Mutating a minibinder against a LuxR family regulator

The target was a LuxR family transcriptional regulator from Muribaculaceae.

Target sequence: MRIVIVTADTARAVGLRWVINHYFELEANVVAPIASVASEIDDSDTGATVYMVDADVWCSMADFFIPRRQRTIVIGTRAGMFSTVQSEGDMVEELRSRIDGMSAIAVEQSLPGLSHREVEVLRHIALGHLNKEIADALGISINTVLSHRKNITAKLGIRSASGLSVYAMMNGYLSPVEIQ

Starting binder sequence: SSKKRLLRQLKNAQIFLKLLPKDHKEVFPLMKEFAKNLSDPKEKEEILKMVDKMESDNPKEFMDNLEKVIKKLEQ

Backbone model:
Amino acid sequence: MRIVIVTADTARAVGLRWVINHYFELEANVVAPIASVASEIDDSDTGATVYMVDADVWCSMADFFIPRRQRTIVIGTRAGMFSTVQSEGDMVEELRSRIDGMSAIAVEQSLPGLSHREVEVLRHIALGHLNKEIADALGISINTVLSHRKNITAKLGIRSASGLSVYAMMNGYLSPVEIQ
Amino acid sequence: SSKKRLLRQLKNAQIFLKLLPKDHKEVFPLMKEFAKNLSDPKEKEEILKMVDKMESDNPKEFMDNLEKVIKKLEQ
């Protein structure tokens, strides 16, 4: 598991990185909320990545964070948000509770060997979507879809579309409702 | 844990096979691969012996045996 902190507040970034390194012994990276950040984060994103983001960043990058909401901590003072205006002890205790819950979810969603993007492609394959449909849905080229399919096949040792669909279903990447 | 993960995979397979019973032929080899990931060697050997006996052309027989494996893991 690794933590990615997306904030323009330098003091918050320094403080949160120190808390994470000191109390959790986890790697924490700070990323500025600039125009290219969504592409940069997506390229390095794994199912084991937990995001800590300011409330305004959450809103401005909703297309990226809403699908990842179960592994995203929104920093702010409103209900449900993680507050940095509480005691160090209370902050560490709350952060530990949130991270422990997210570790279980992140492990389930990020099986060894498949990236987050590869899982998204696998879901589309299991739903019977054509390569062009997958490319359009994910905003990538058909050549990139073909590359992901090749990597998925190599990692899983499964070549048939039906075998990939069964794999996705057994590992919880699809619900029964989605395949009807 | 490896046991809890296998249990979830097998329960998902039960749900899936109620919708697409003929796909038990695709489920069977994946059960064997997933069972190899059990960390306890004694449990792995026992479960793999049960799984090895499950190959069948009959979806209902496969489902009955799948339930037996699930119940064994839940012990």
């Amino acid at each position: 598991m690794r933590i990615v902190i997306v904030t323009a507040d330098t003091a918050r970034a320094v403080g949160l990185r120190w808390v994470i390194n000191h109390y959790f012994e986890l790697e924490a990276n700070v990323v500025a909320p600039i125009a290219s950040v969504a592409s940069e984060i997506d390229d390095s994103d794994t199912g084991a990545t937990v995001y800590m983001v300011d409330a305004d960043v959450w809103c401005s990058m909703a297309d990226f964070f809403i699908p990842r909401r179960q592994r995203t901590i929104v920093i702010g003072t409103r209900a449900g948000m993680f507050s940095t205006v509480q005691s160090e002890g209370d902050m560490v205790e709350e952060l530990r509770s949130r991270i422990d819950g997210m570790s279980a979810i992140a492990v389930e969603q990020s099986l060894p060997g498949l990236s987050h993007r590869e899982v998204e492609v696998l879901r589309h394959i299991a739903l019977g979507h054509l390569n062009k449909e997958i490319a359009d849905a994910l905003g990538i080229s058909i050549n990139t879809v073909l590359s992901h399919r090749k990597n998925i096949t190599a990692k899983l040792g499964i070549r048939s579309a039906s075998g990939l669909s069964v794999y996705a279903m057994m590992n919880g990447y699809l619900s029964p409702v989605e395949i009807q | 844990s490896s046991k809890k993960r296998l249990l979830r995979q097998l329960k998902n397979a039960q749900i899936f096979l109620k919708l697409l019973p003929k796909d038990h032929k695709e489920v069977f080899p994946l059960m064997k691969e997933f069972a190899k990931n059990l960390s306890d060697p004694k449990e792995k050997e026992e479960i793999l012996k049960m799984v090895d006996k499950m190959e069948s052309d009959n979806p209902k027989e496969f489902m009955d045996n799948l339930e037996k494996v699930i119940k064994k893991l839940e012990q």

All structures and binding effects described here were predicted by computation, not measured in a laboratory.

The binder mutations L30V + F34R were predicted to be very harmful. In the starting design, the first baseline, both residues lay on helix 2 against target Y167 and M170, with L30 also reaching V166. The variant could not be placed reliably on the target. Shortening one side chain and charging the other probably spoiled this hydrophobic packing, though their effects could not be separated.

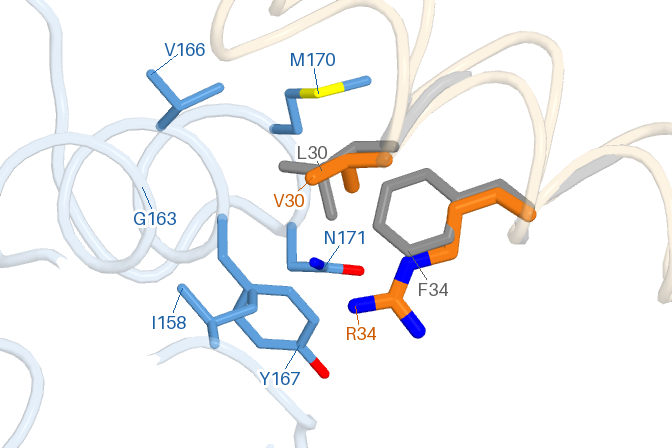
L30V + F34R overlaid on the baseline pose near target V166, Y167 and M170, with old side chains gray, new ones orange and target residues blue. In every panel, a dashed line is a polar contact in that particular model; the discussion ignores those that don't recur across predictions.

For A13F + D23M, the predicted effect was strongly negative. A13, on binder helix 1, had rested against target M170, while D23, on helix 2, only grazed V166. No dependable binding pose emerged. A phenyl ring may not have fitted the alanine's space, but D23M could also have contributed.

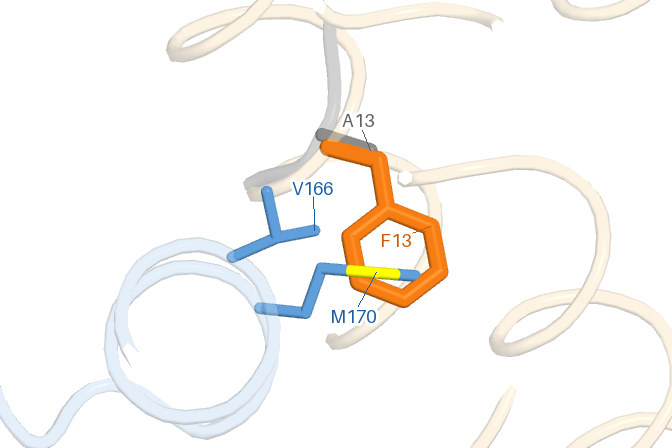
A13F overlaid on the baseline pose beside target V166 and M170.

Q9F was predicted to be highly deleterious. This helix 1 glutamine had packed against target M170 and hydrogen-bonded to N171. Phenylalanine cannot form that bond, a possible reason why the modelled complex became uncertain.

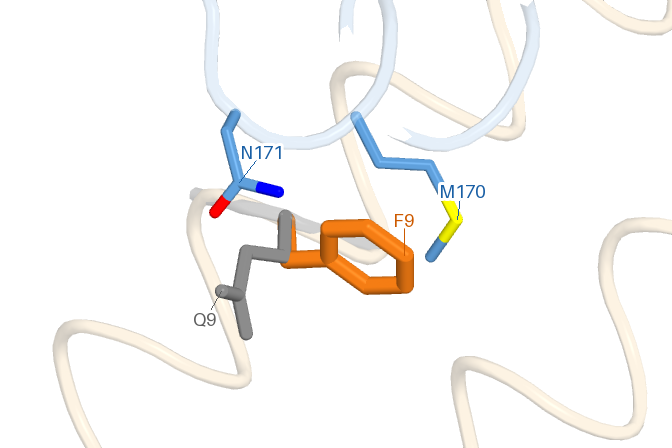
Q9F overlaid on the baseline pose near target M170 and N171.

D23E was predicted to be neutral, and the baseline stood. Aspartate had brushed target V166, and the longer glutamate only skimmed S162 and V166. Keeping the charge at such a peripheral position apparently changed little.

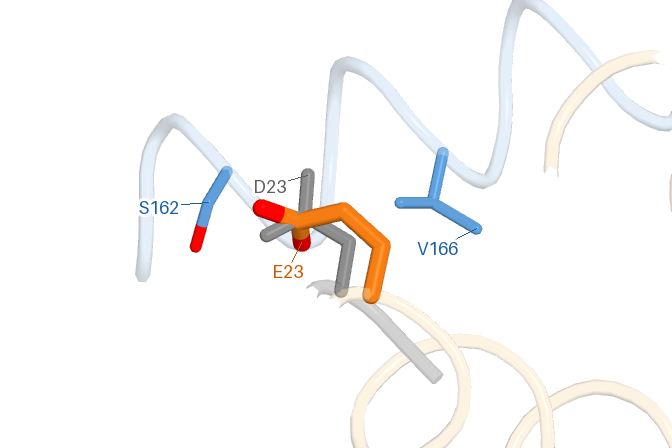
D23E with target S162 and V166.

Q9A was inferior by the score, and its placement was unreliable. Alanine removed the amide that bonded to target N171 and most of the chain that lay against M170. Together with Q9F, this suggested that binder position 9 needed both reach and a polar tip.

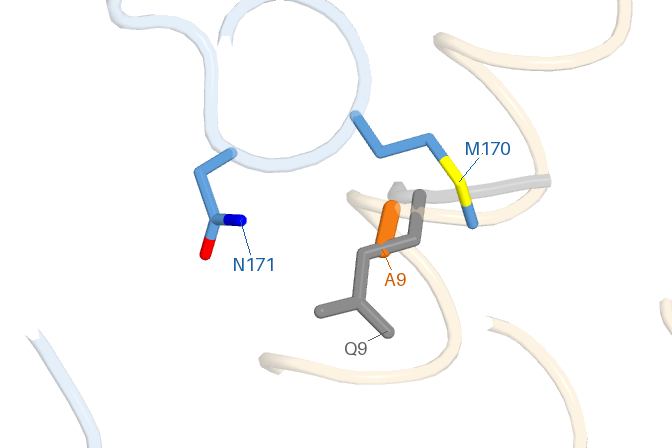
Q9A beside target M170 and N171.

L20H was predicted to be harmless but no improvement, so it was not kept. This binder loop leucine had marginal contact with target I179, and histidine had equally faint contact with P176 and Q180. Elsewhere, binder R5 gained a hydrogen bond to the backbone of target S110, while binder L19 and V27 lost some packing.

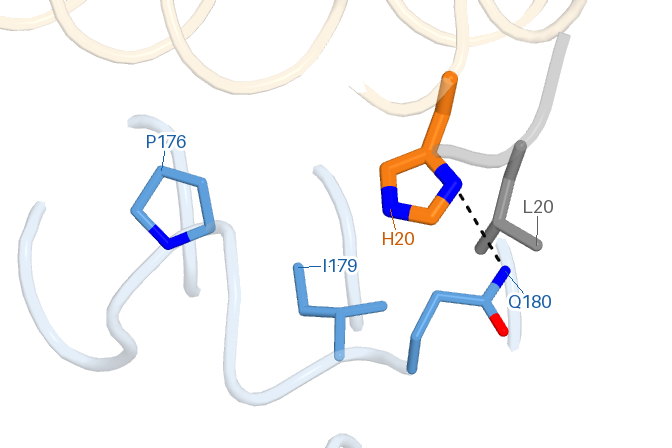
L20H near target P176, I179 and Q180.

R8Y was predicted to be beneficial and became the baseline. On binder helix 1, arginine had formed a salt bridge with target E108. Tyrosine instead packed against I105 and N171, and binder L19 gained contact with target A79. A broad aromatic ring plausibly offered more here than an ion pair, whose formation carries a cost in displaced water.

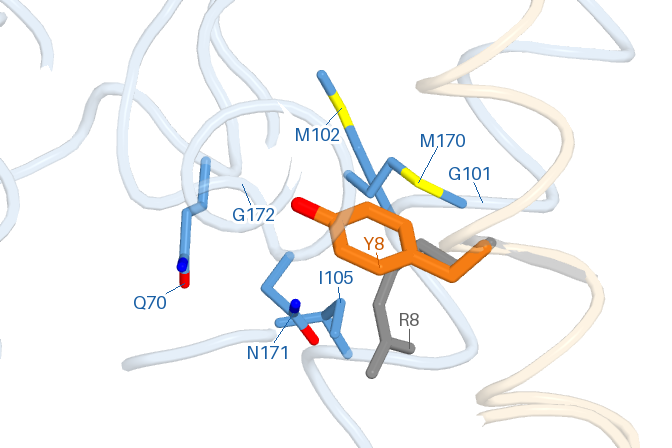
R8Y among target G101, I105, N171 and G172, with the old binder overlaid on the new pose.

K11Y was far inferior to this baseline by the score. The helix 1 lysine had made a salt bridge with target D100, whereas tyrosine found no lasting partner. Binder Y8 also lost target I105, and binder L19 lost A79. The ring thus appeared to sacrifice a charge pair without supplying any packing in return.

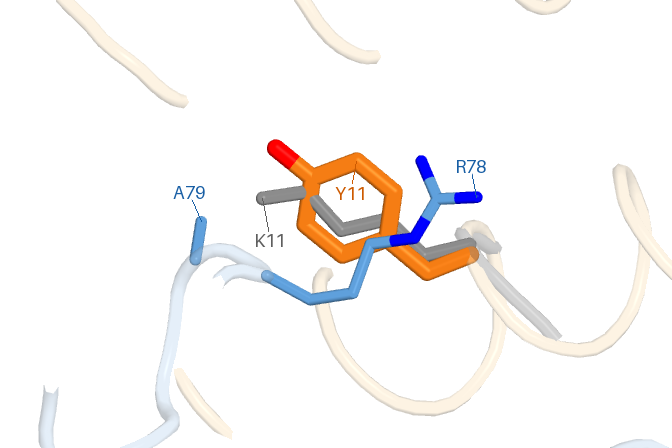
K11Y near target R78 and A79, with the old binder overlaid on the new pose.

The predicted effect of L20I was negligible, leaving the baseline in place. The loop residue's faint contact with target I179 disappeared, while binder D23 and E26 gained packing against target V166 and G163, respectively. As with histidine, position 20 seemed to contribute little.

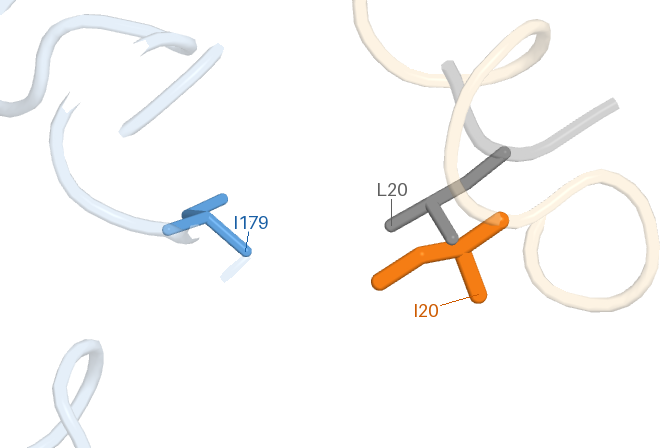
L20I beside target I179.

E26R was predicted to be severely harmful. The helix 2 glutamate had hydrogen-bonded to target S162 and packed against S162 and V166, but arginine retained only V166. The binder shifted, gaining some contacts while its R5 lost the salt bridge to target E108 and its Y8 left N171. The carboxylate, a hydrogen-bond acceptor, may have held the binder in register in a way that a longer, positive side chain could not.

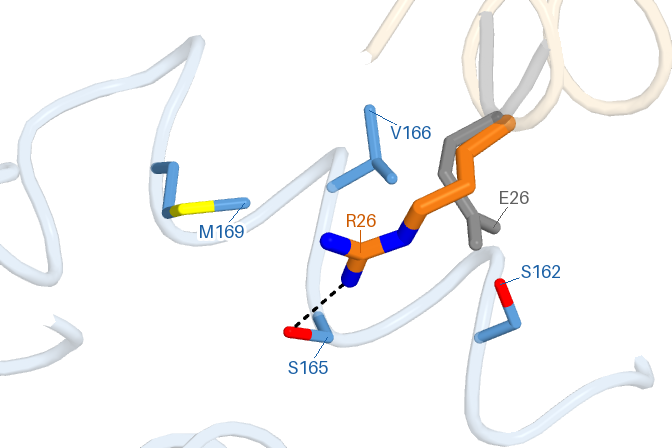
E26R near target S162, V166 and M169, with the old binder overlaid on the new pose.

S1Q + F34L had a negative predicted effect. At the binder's N-terminus, a backbone hydrogen bond to target E108 was lost, although neighbouring S2 formed a bond to that residue. F34 had covered target Y167 and M170, whereas leucine scarcely reached M170. Binder R5 also lost its salt bridge, and F16 and L19 lost some packing. The missing ring was a plausible cause, but neither mutation was tested alone.

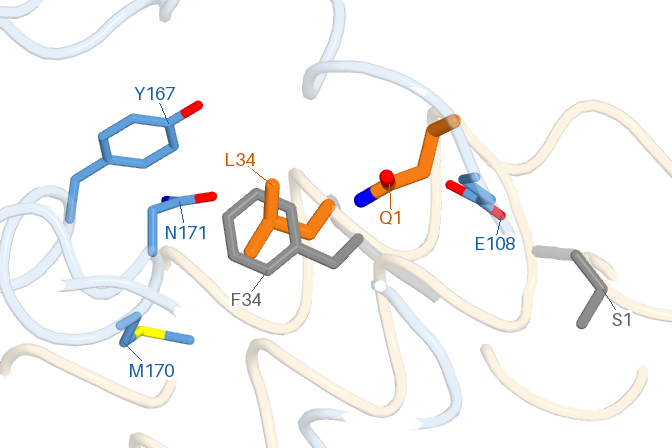
S1Q + F34L with target E108, Y167 and M170.

Q9R was superior by the score and joined R8Y in the baseline. Arginine preserved the glutamine's packing against target M170 and hydrogen bond to N171, and added a salt bridge with E108. Binder K4 also paired with target D100 and binder R5 packed against A104, although Y8 and L19 lost some contact. Unlike phenylalanine or alanine, arginine appeared to meet the site's polar needs while exploiting a nearby acid.

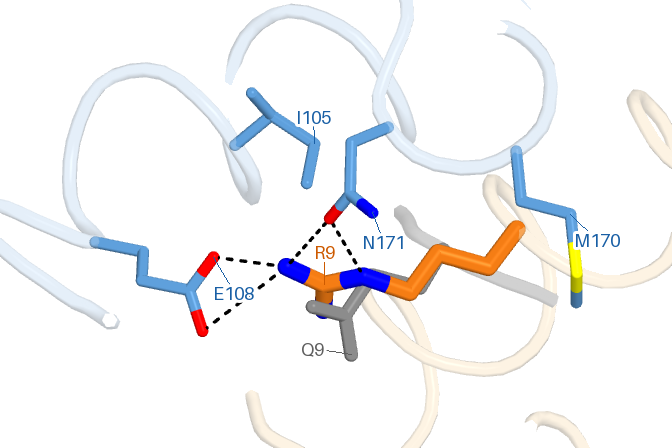
Q9R with target E108, M170 and N171.

F16M was predicted to be deleterious. In the baseline, this helix 1 ring lay against target M169 and I179. Methionine kept M169 and exchanged I179 for V166, while binder K4 lost its packing against target D100. Both side chains are hydrophobic, so the flexible thioether perhaps filled the site less well than a broad, rigid ring.

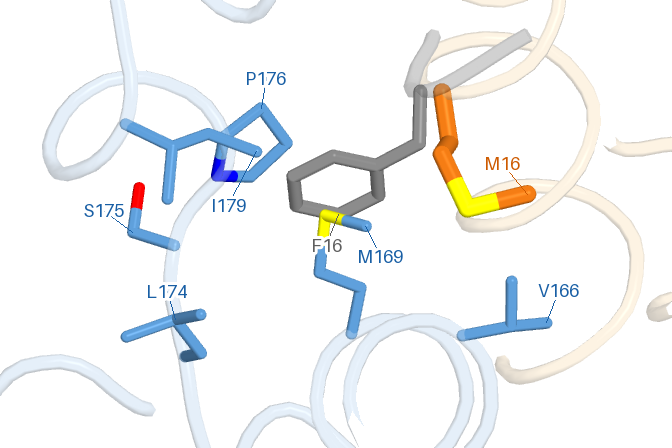
F16M among target V166, M169 and I179.

R5A + R9K was predicted to be helpful, and both mutations entered the baseline. On binder helix 1, R5 had contacted target A104, I105 and E108, including a salt bridge, while alanine kept only A104. K9 retained the arginine's contacts with M170, N171 and E108 and added I105, and binder Y8 regained target N171. Trimming position 5 may have made room for the lysine, but the gain could be assigned only to the pair.

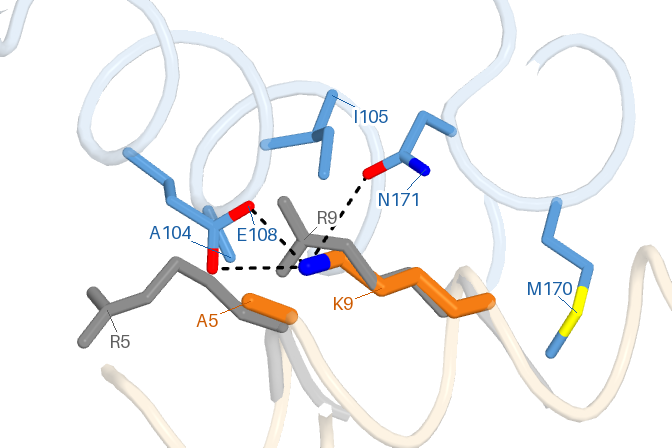
R5A + R9K near target A104, I105, E108, M170 and N171.

For F16V + F34V, the predicted effect was sharply negative, with no trustworthy pose. Binder F16 had covered target V166 and M169, and F34 had covered Y167 and M170. Valine is much smaller and less favorable in helices, so lost packing, weakened helices or both could have been responsible.

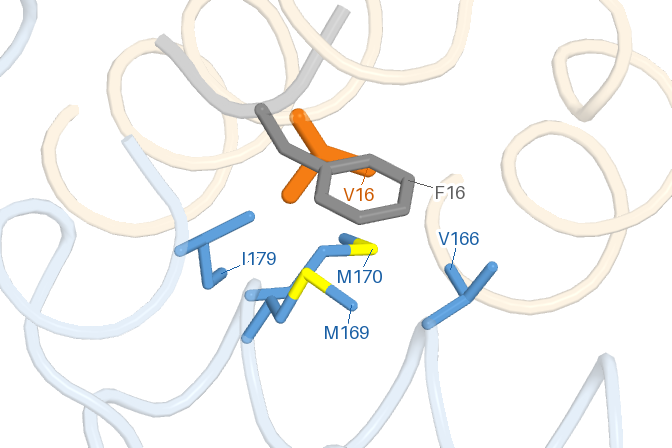
F16V overlaid on the baseline pose near target V166, M169, M170 and I179.

The best design therefore carried R5A + R8Y + Q9K relative to the start. It was far superior by the score, and its interface was predicted with confidence.

Final binder sequence: SSKKALLYKLKNAQIFLKLLPKDHKEVFPLMKEFAKNLSDPKEKEEILKMVDKMESDNPKEFMDNLEKVIKKLEQ

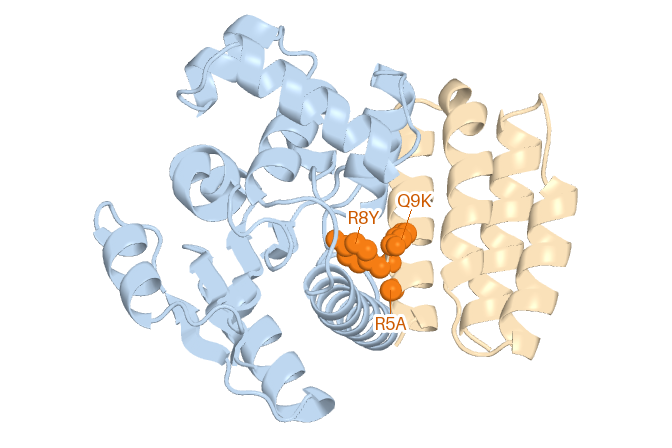
The final complex, with the target pale blue, the binder pale orange and side chains that differ from the start as orange spheres.

Overall, the predictions favored hydrophobic coverage of target V166, Y167, M169 and M170, supplied by binder A13, F16, V27, L30 and F34. Phenylalanine was preferred to methionine at 16. The case for keeping A13 small and L30 and F34 large was less direct, since each was changed only alongside another residue. Binder I15 and L19 extended the packing toward target A79 and the C-terminal residues, and binder N12 bonded to the backbone of target M169 and M170, though none of these was mutated.

Around this patch, the predictions favored tyrosine at binder position 8, against target I105 and N171, and a long, positive side chain at 9 that reached both E108 and N171, best of all lysine paired with alanine at 5. They also favored keeping binder K11 near target S97 and D100, and binder E26 against target S162. Position 20 tolerated histidine or isoleucine, and 23 tolerated glutamate, without gain. The changes to avoid were phenylalanine or alanine at 9, tyrosine at 11, arginine at 26 and, more tentatively, any shrinking of the large side chains over the hydrophobic patch.